The binder covers a mostly helical surface of a putative transcriptional regulator from Owenweeksia hongkongensis, where hydrophobic side chains lie beside acidic ones and polar loop residues. It is a nanobody, numbered sequentially along its chain rather than by an antibody scheme. All structures and outcomes here are computed, not measured.

Target sequence: MVRTGKIKALREQNEMTQEVLADFLNVSQPTYARMESGRQKLRVEQLFLLAHVFRVKPIELIDLSNVL

Starting nanobody: QVQLVESGGGSVQAGGSLRLSCAASGYTNNVLAYGWFRQAPGKEREGVAALQTVGGNTYYADSVKGRFTVSLDNAKNTVYLQMNSLKPEDTALYYCAAGQVKRKDILNPGKYAYWGQGTQVTVSA

Predicted starting complex, target first:
């Protein structure tokens, strides 16, 4: 499960707009907004790119509670 | 806050080369783009070269393509502009800038948040 709430918090902490992150993911801003709200799934490569942008490990963006 | 300090400017004859450096310090982890900009007397500030910090893509103004190369040394947080085959029209004050800038705006000086003081480049005929 992707931690969309943490993704939103990291974006806000870094003072980034949804439009800037949509650009880095090569998607529209409305598409990014749906992904950040959990209304659309992120692909694995998009998750890795966000982890790079936020300078965190990809595991920090994933909720593993259901598998542990 | 990001601090930027340019160096490496100077005078050179046409056909010569210079390498500019821009040392970045402070909270550089949020920087998504570094850009080089220039302003000649009486002209608007213009984009010269820029790069994205994630993915490493580089972008150049048409007037400098093939002559200038922008690069980033992540270990030193230093951006370089290698300027070859310099022409008198390259004479300007060169600025380093940093920000969270989209690809379409990456050569637009109005979209960058942090700026250095500039370094003068003078190319004589």
């Amino acid at each position: 499960m992707v931690r969309t709430g943490k993704i939103k918090a990291l974006r806000e902490q870094n003072e980034m707009t949804q439009e800037v992150l949509a650009d880095f993911l090569n998607v529209s801003q409305p598409t990014y907004a749906r992904m950040e709200s959990g209304r659309q799934k992120l692909r694995v490569e998009q998750l890795f790119l966000l982890a790079h942008v936020f300078r965190v490990k990809p595991i920090e963006l994933i909720d593993l509670s259901n598998v542990l | 806050q990001v601090q930027l300090v340019e160096s490496g400017g100077g005078s050179v004859q046409a056909g010569g080369s210079l390498r500019l450096s821009c040392a970045a310090s402070g909270y550089t982890n949020n920087v998504l783009a570094y850009g080089w900009f220039r302003q000649a007397p009486g002209k608007e500030r213009e984009g010269v070269a820029a790069l994205q910090t994630v993915g490493g893509n580089t972008y150049y103004a048409d007037s400098v393509k093939g002559r200038f190369t922008v690069s980033l040394d992540n270990a030193k947080n230093t951006v370089y502009l290698q300027m070859n085959s310099l022409k008198p029209e390259d004479t300007a004050l060169y600025y380093c800038a940093a920000g969270q800038v989209k690809r379409k705006d990456i050569l637009n000086p109005g979209k960058y948040a942090y700026w250095g003081q500039g370094t003068q480049v003078t190319v004589s005929a």

Each variant is made from the incumbent, the best design so far.

## Variant 1: N29S

The binder's N29, in CDR1, rests against target R55 and hydrogen-bonds to it through the backbone. Is N29S a gain or a loss for predicted binding?

Seemingly neither, so the starting design stays. Serine keeps both contacts, suggesting that they do not require asparagine.

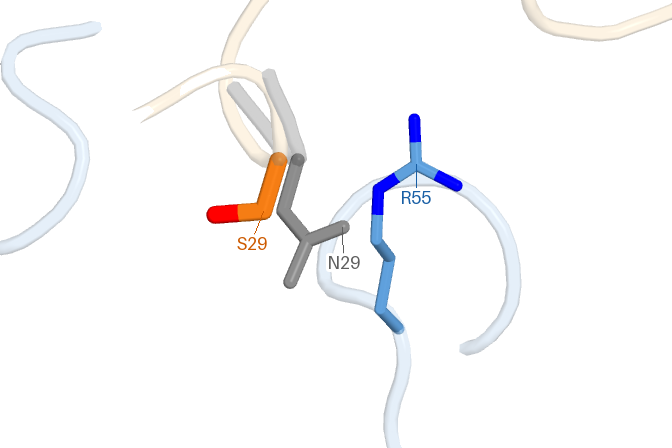
N29S beside target R55, with the old side chain gray, the new one orange and target residues blue. Here and below, any dashes link polar atoms that lie close in one sampled model; a bond that most other predictions lack is treated as absent in the text.

## Variant 2: K102L

In CDR3, K102 lies against target E19, V20 and D23, forming a salt bridge with E19. Does K102L lose affinity?

No, it gains predicted affinity and becomes the incumbent. Leucine touches the same residues without the salt bridge, so nonpolar packing around V20 probably matters more than that charge pair.

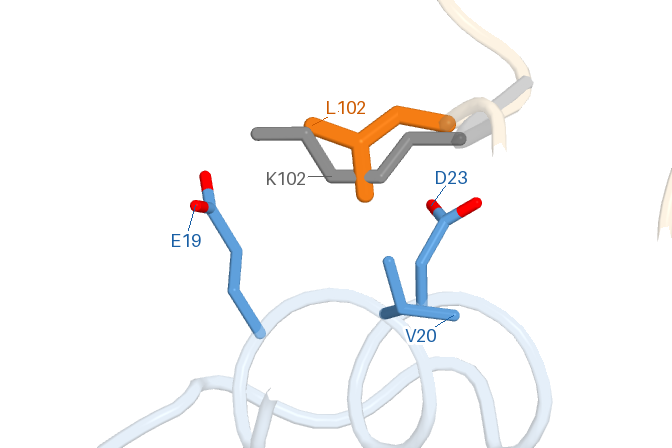
K102L with target E19, V20 and D23.

## Variant 3: N29L

In the incumbent, N29 hydrogen-bonds to target R55 through both backbone and side chain. Is there any binding penalty from N29L?

Yes, a penalty is predicted, and asparagine stays. Leucine still touches R55 but makes neither bond. Serine kept the backbone bond, which may explain why it was tolerated.

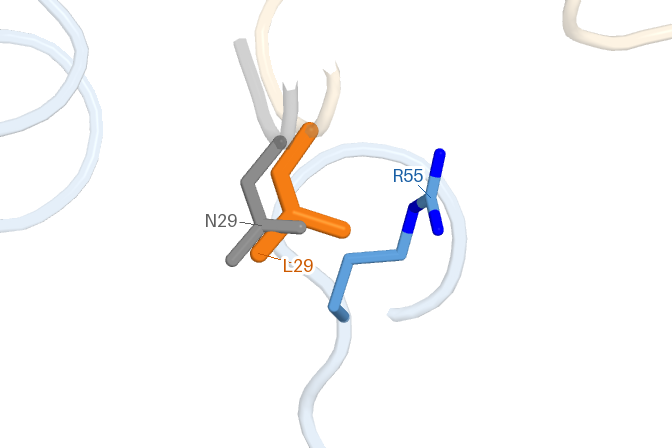
N29L beside target R55.

## Variant 4: Q100V

Q100, in CDR3, hydrogen-bonds to the target's N14 backbone and leans on M16. After Q100V, does the nanobody bind more or less avidly?

Far less avidly, by prediction, so glutamine remains. The variant cannot be placed reliably on the target, leaving its contacts unknown. One plausible cause is that valine's side chain cannot hydrogen-bond.

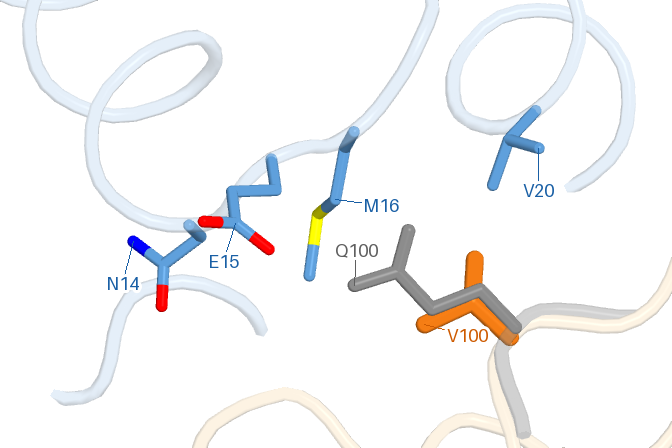
Q100V with target N14, E15, M16 and V20.

## Variant 5: Q100L

Leucine is closer in size to the glutamine that reaches target N14 and M16. Where does Q100L stand relative to the incumbent?

Far behind in predicted binding, and it is dropped. Again no dependable binding arrangement emerges, which suggests that extra length cannot replace a polar tip.

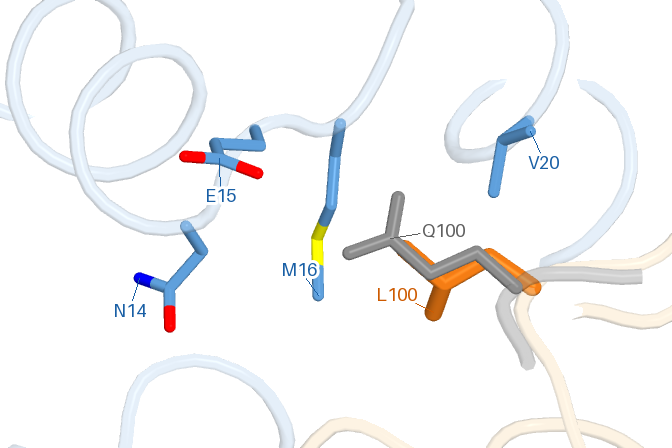
Q100L with target N14, E15, M16 and V20.

## Variant 6: L102Q

The binder's L102 covers target E19, V20 and D23. How should L102Q rank against the incumbent?

Below it in modelled binding, so leucine stays. Glutamine touches V20 and D23 but no longer E19, and its amide is probably a poorer partner for the nonpolar V20.

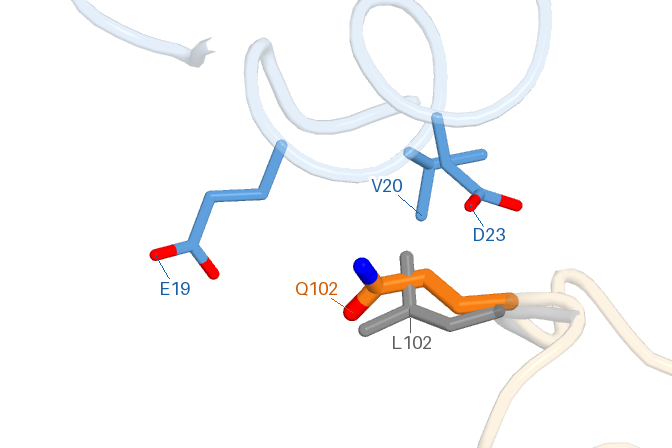
L102Q with target E19, V20 and D23.

## Variant 7: R103I

R103, in CDR3, holds target D23 through packing, a salt bridge and hydrogen bonds, and also bonds to target N26. Is R103I a gain or a loss?

A large predicted loss, and arginine is retained. Isoleucine keeps only the packing and its own backbone bond to D23, while binder L32 loses touch with target F24. A short nonpolar side chain apparently cannot serve this polar edge.

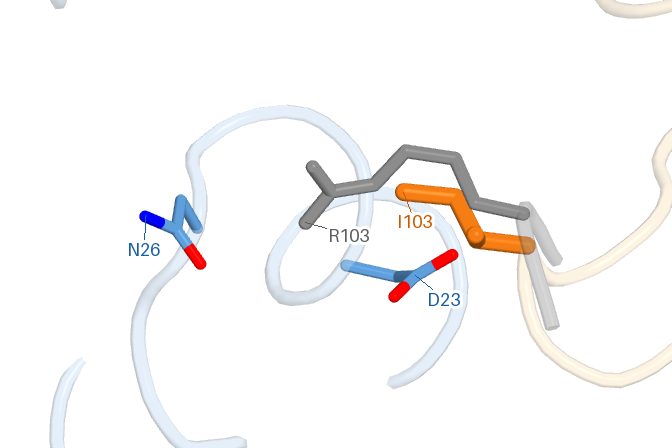
R103I with target D23 and N26.

## Variant 8: L32Y

L32, in CDR1, sits against the target's hydrophobic M16 and F24. Does L32Y lose affinity?

Yes, predicted affinity falls sharply, and the incumbent stands. Tyrosine meets V20 and F24, and the binder shifts. New contacts form between binder Q52, V54 and R103 and target D23, L49 and N26, respectively. However, V54 leaves target H52, and Q100 loses both N14 and M16. The ring seems too bulky for the original fit.

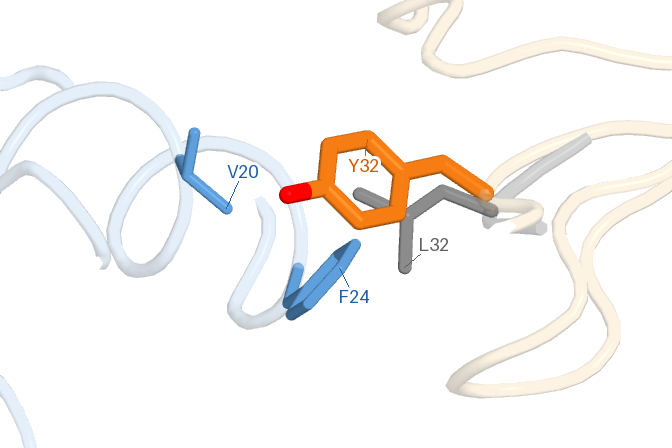
L32Y with target V20 and F24, the old binder laid onto the new pose.

## Variant 9: Q52R

In CDR2, Q52 rests on target F24. Does Q52R carry any binding penalty?

None; it brings a predicted bonus and joins K102L in the incumbent. Arginine keeps the F24 contact and adds a salt bridge to target D23, while binder L32 now also reaches V20. A long, positively charged side chain likely suits this pairing of ring and acid.

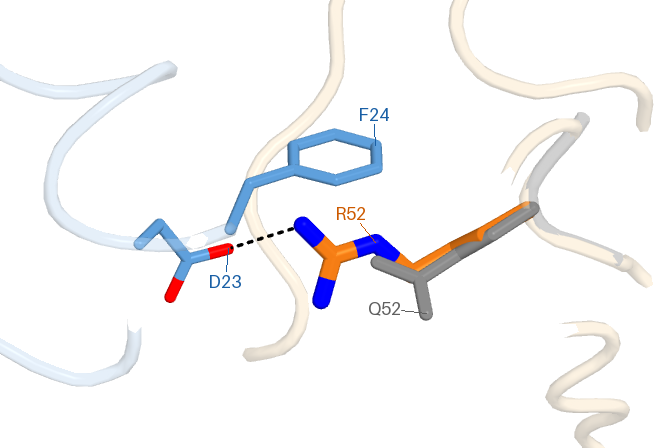
Q52R with target D23 and F24.

## Variant 10: T28R

T28, in CDR1, only grazes target R55. After T28R, is binding stronger or weaker?

Apparently neither: predicted binding looks unchanged, and threonine stays. Arginine finds no lasting partner. Binder Y27 gains a hydrogen bond to the target's Q13 backbone, and N29 engages target N14. Meanwhile binder N30 leaves N14, Q100 loses its bond there, and L102 leaves V20. These changes may cancel out.

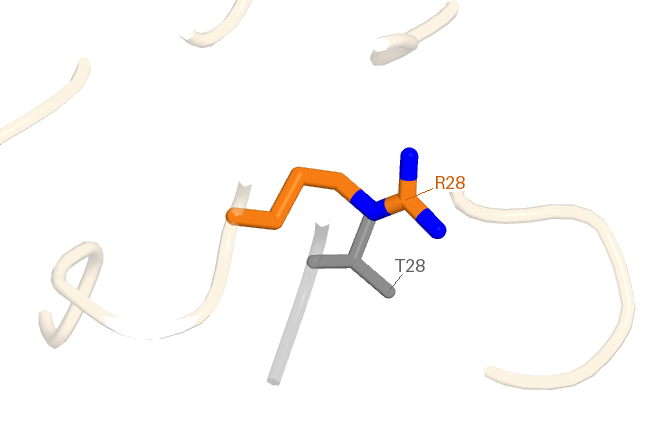
T28R, with no target residue close enough to draw.

## Variant 11: L102D

The binder's L102 lies over target V20 and the acidic E19 and D23. Where does L102D stand relative to the incumbent?

Far behind in computed binding, and it is discarded. Aspartate still touches V20 and D23 but brings negative charge close to both acids, making repulsion the likely cause. Binder L32 also loses V20.

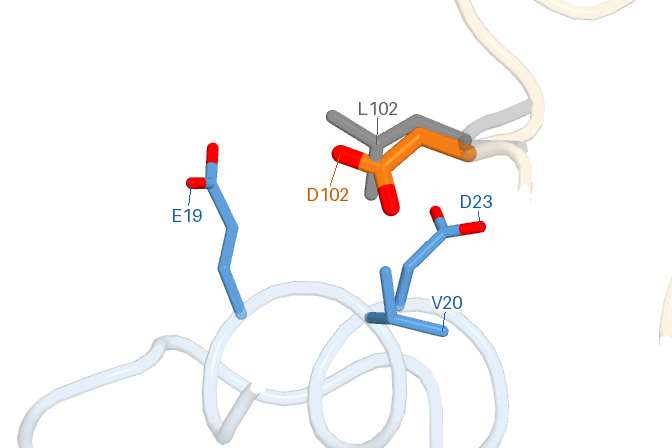
L102D with target E19, V20 and D23.

## Variant 12: R52H

The binder's R52 pairs with target D23 and lies against F24. How should R52H rank?

Below the incumbent in predicted binding, so arginine remains. Histidine keeps F24, but the salt bridge disappears, as does the contact of binder L32 with V20. This apparently undoes what arginine added.

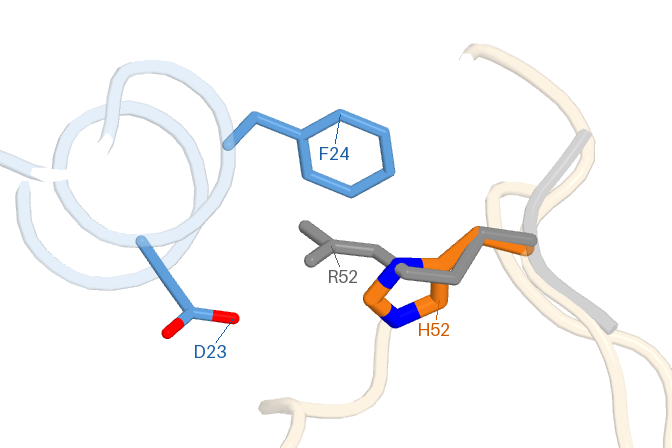
R52H with target D23 and F24.

## Variant 13: Q100H

The binder's Q100 still bonds to the target's N14 backbone and touches M16. Is Q100H a gain or a loss?

A predicted loss, and glutamine stays. Histidine bonds to the backbone of target E15 instead and contacts M16 and V20. Keeping a hydrogen bond may explain why the setback is milder than with valine or leucine, though the ring seems an imperfect substitute for the amide.

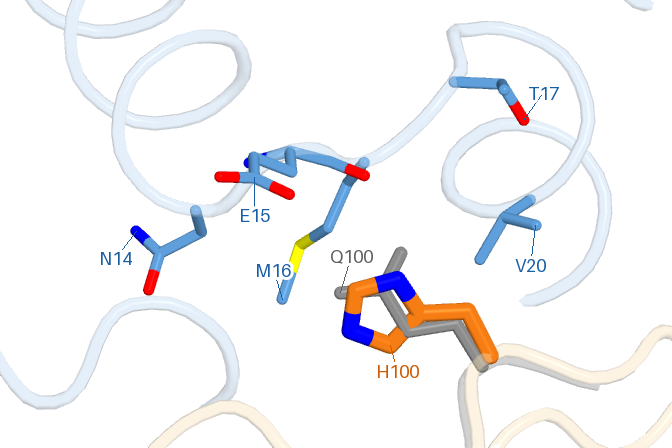
Q100H with target N14, E15, M16, T17 and V20.

## Variant 14: L32M

The binder's L32 now nestles among target M16, V20 and F24. Does L32M lose affinity?

Yes, the predicted loss is large, and leucine is kept. Methionine retains all those partners and adds target V53, so the contacts do not explain the result.

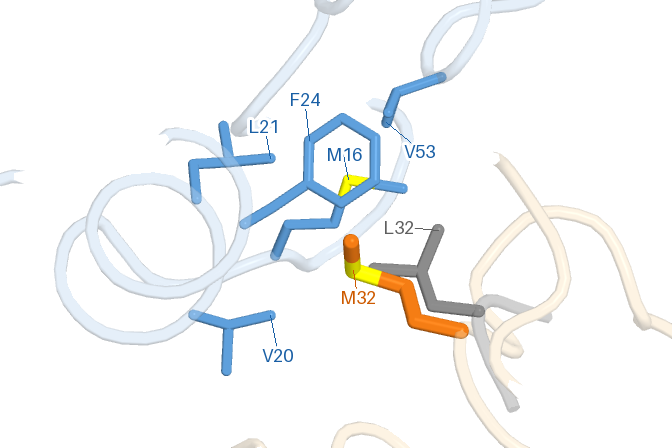
L32M with target M16, V20, L21, F24 and V53.

## Variant 15: R103K

The binder's R103 engages target D23 and N26. Is there any penalty from R103K?

None is predicted, and no bonus either, so arginine stays. Lysine keeps the packing, its own backbone bond to D23 and the bond to N26, but lacks the salt bridge and the bond to D23's backbone. Given isoleucine's result, reaching N26 or simply carrying positive charge may be what counts.

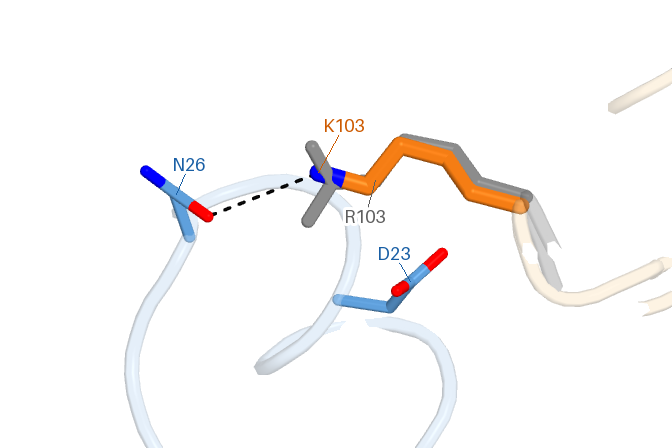
R103K with target D23 and N26.

## Variant 16: R52G

R52G removes the binder side chain that spans target D23 and F24. Does the nanobody then bind more or less avidly?

Far less avidly, according to the prediction, and the incumbent holds. Glycine makes no stable contact. Binder N30 gains a bond to the target's N14 backbone, but N29 loses one to R55 and L32 leaves V20. Giving up F24 as well as the salt bridge probably makes glycine costlier than histidine.

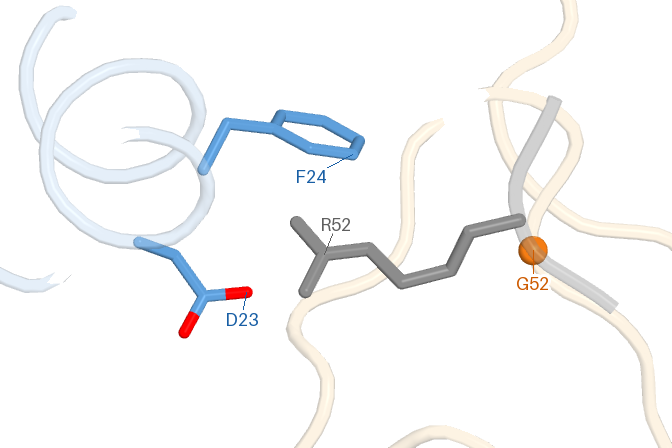
R52G with target D23 and F24.

## What the target wants

The best design overall is Q52R/K102L. Its predicted binding is far better than the starting design's, with moderate confidence in the modelled interface.

Final sequence: QVQLVESGGGSVQAGGSLRLSCAASGYTNNVLAYGWFRQAPGKEREGVAALRTVGGNTYYADSVKGRFTVSLDNAKNTVYLQMNSLKPEDTALYYCAAGQVLRKDILNPGKYAYWGQGTQVTVSA

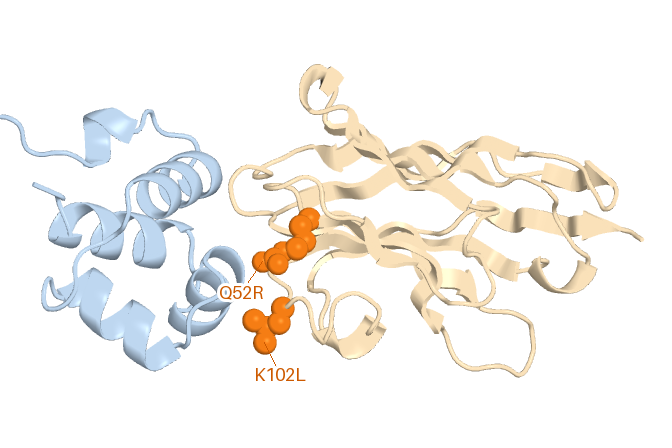
The final complex, with the target pale blue, the binder pale orange and the side chains of Q52R/K102L as orange spheres.

The predictions favor hydrophobic cover over the target's M16, V20 and F24. Leucine is the best residue tried at binder positions 32 and 102, and V54, never mutated, covers target F24, H52 and V53. Around that patch they favor polar side chains: arginine at 52 to span D23 and F24, glutamine at 100 to reach the N14 backbone, arginine or lysine at 103 for D23 and N26, and asparagine or serine at 29 beside R55.

They weigh most heavily against aspartate at 102, aliphatic residues at 100 or 103, glycine at 52, and tyrosine or even methionine at 32.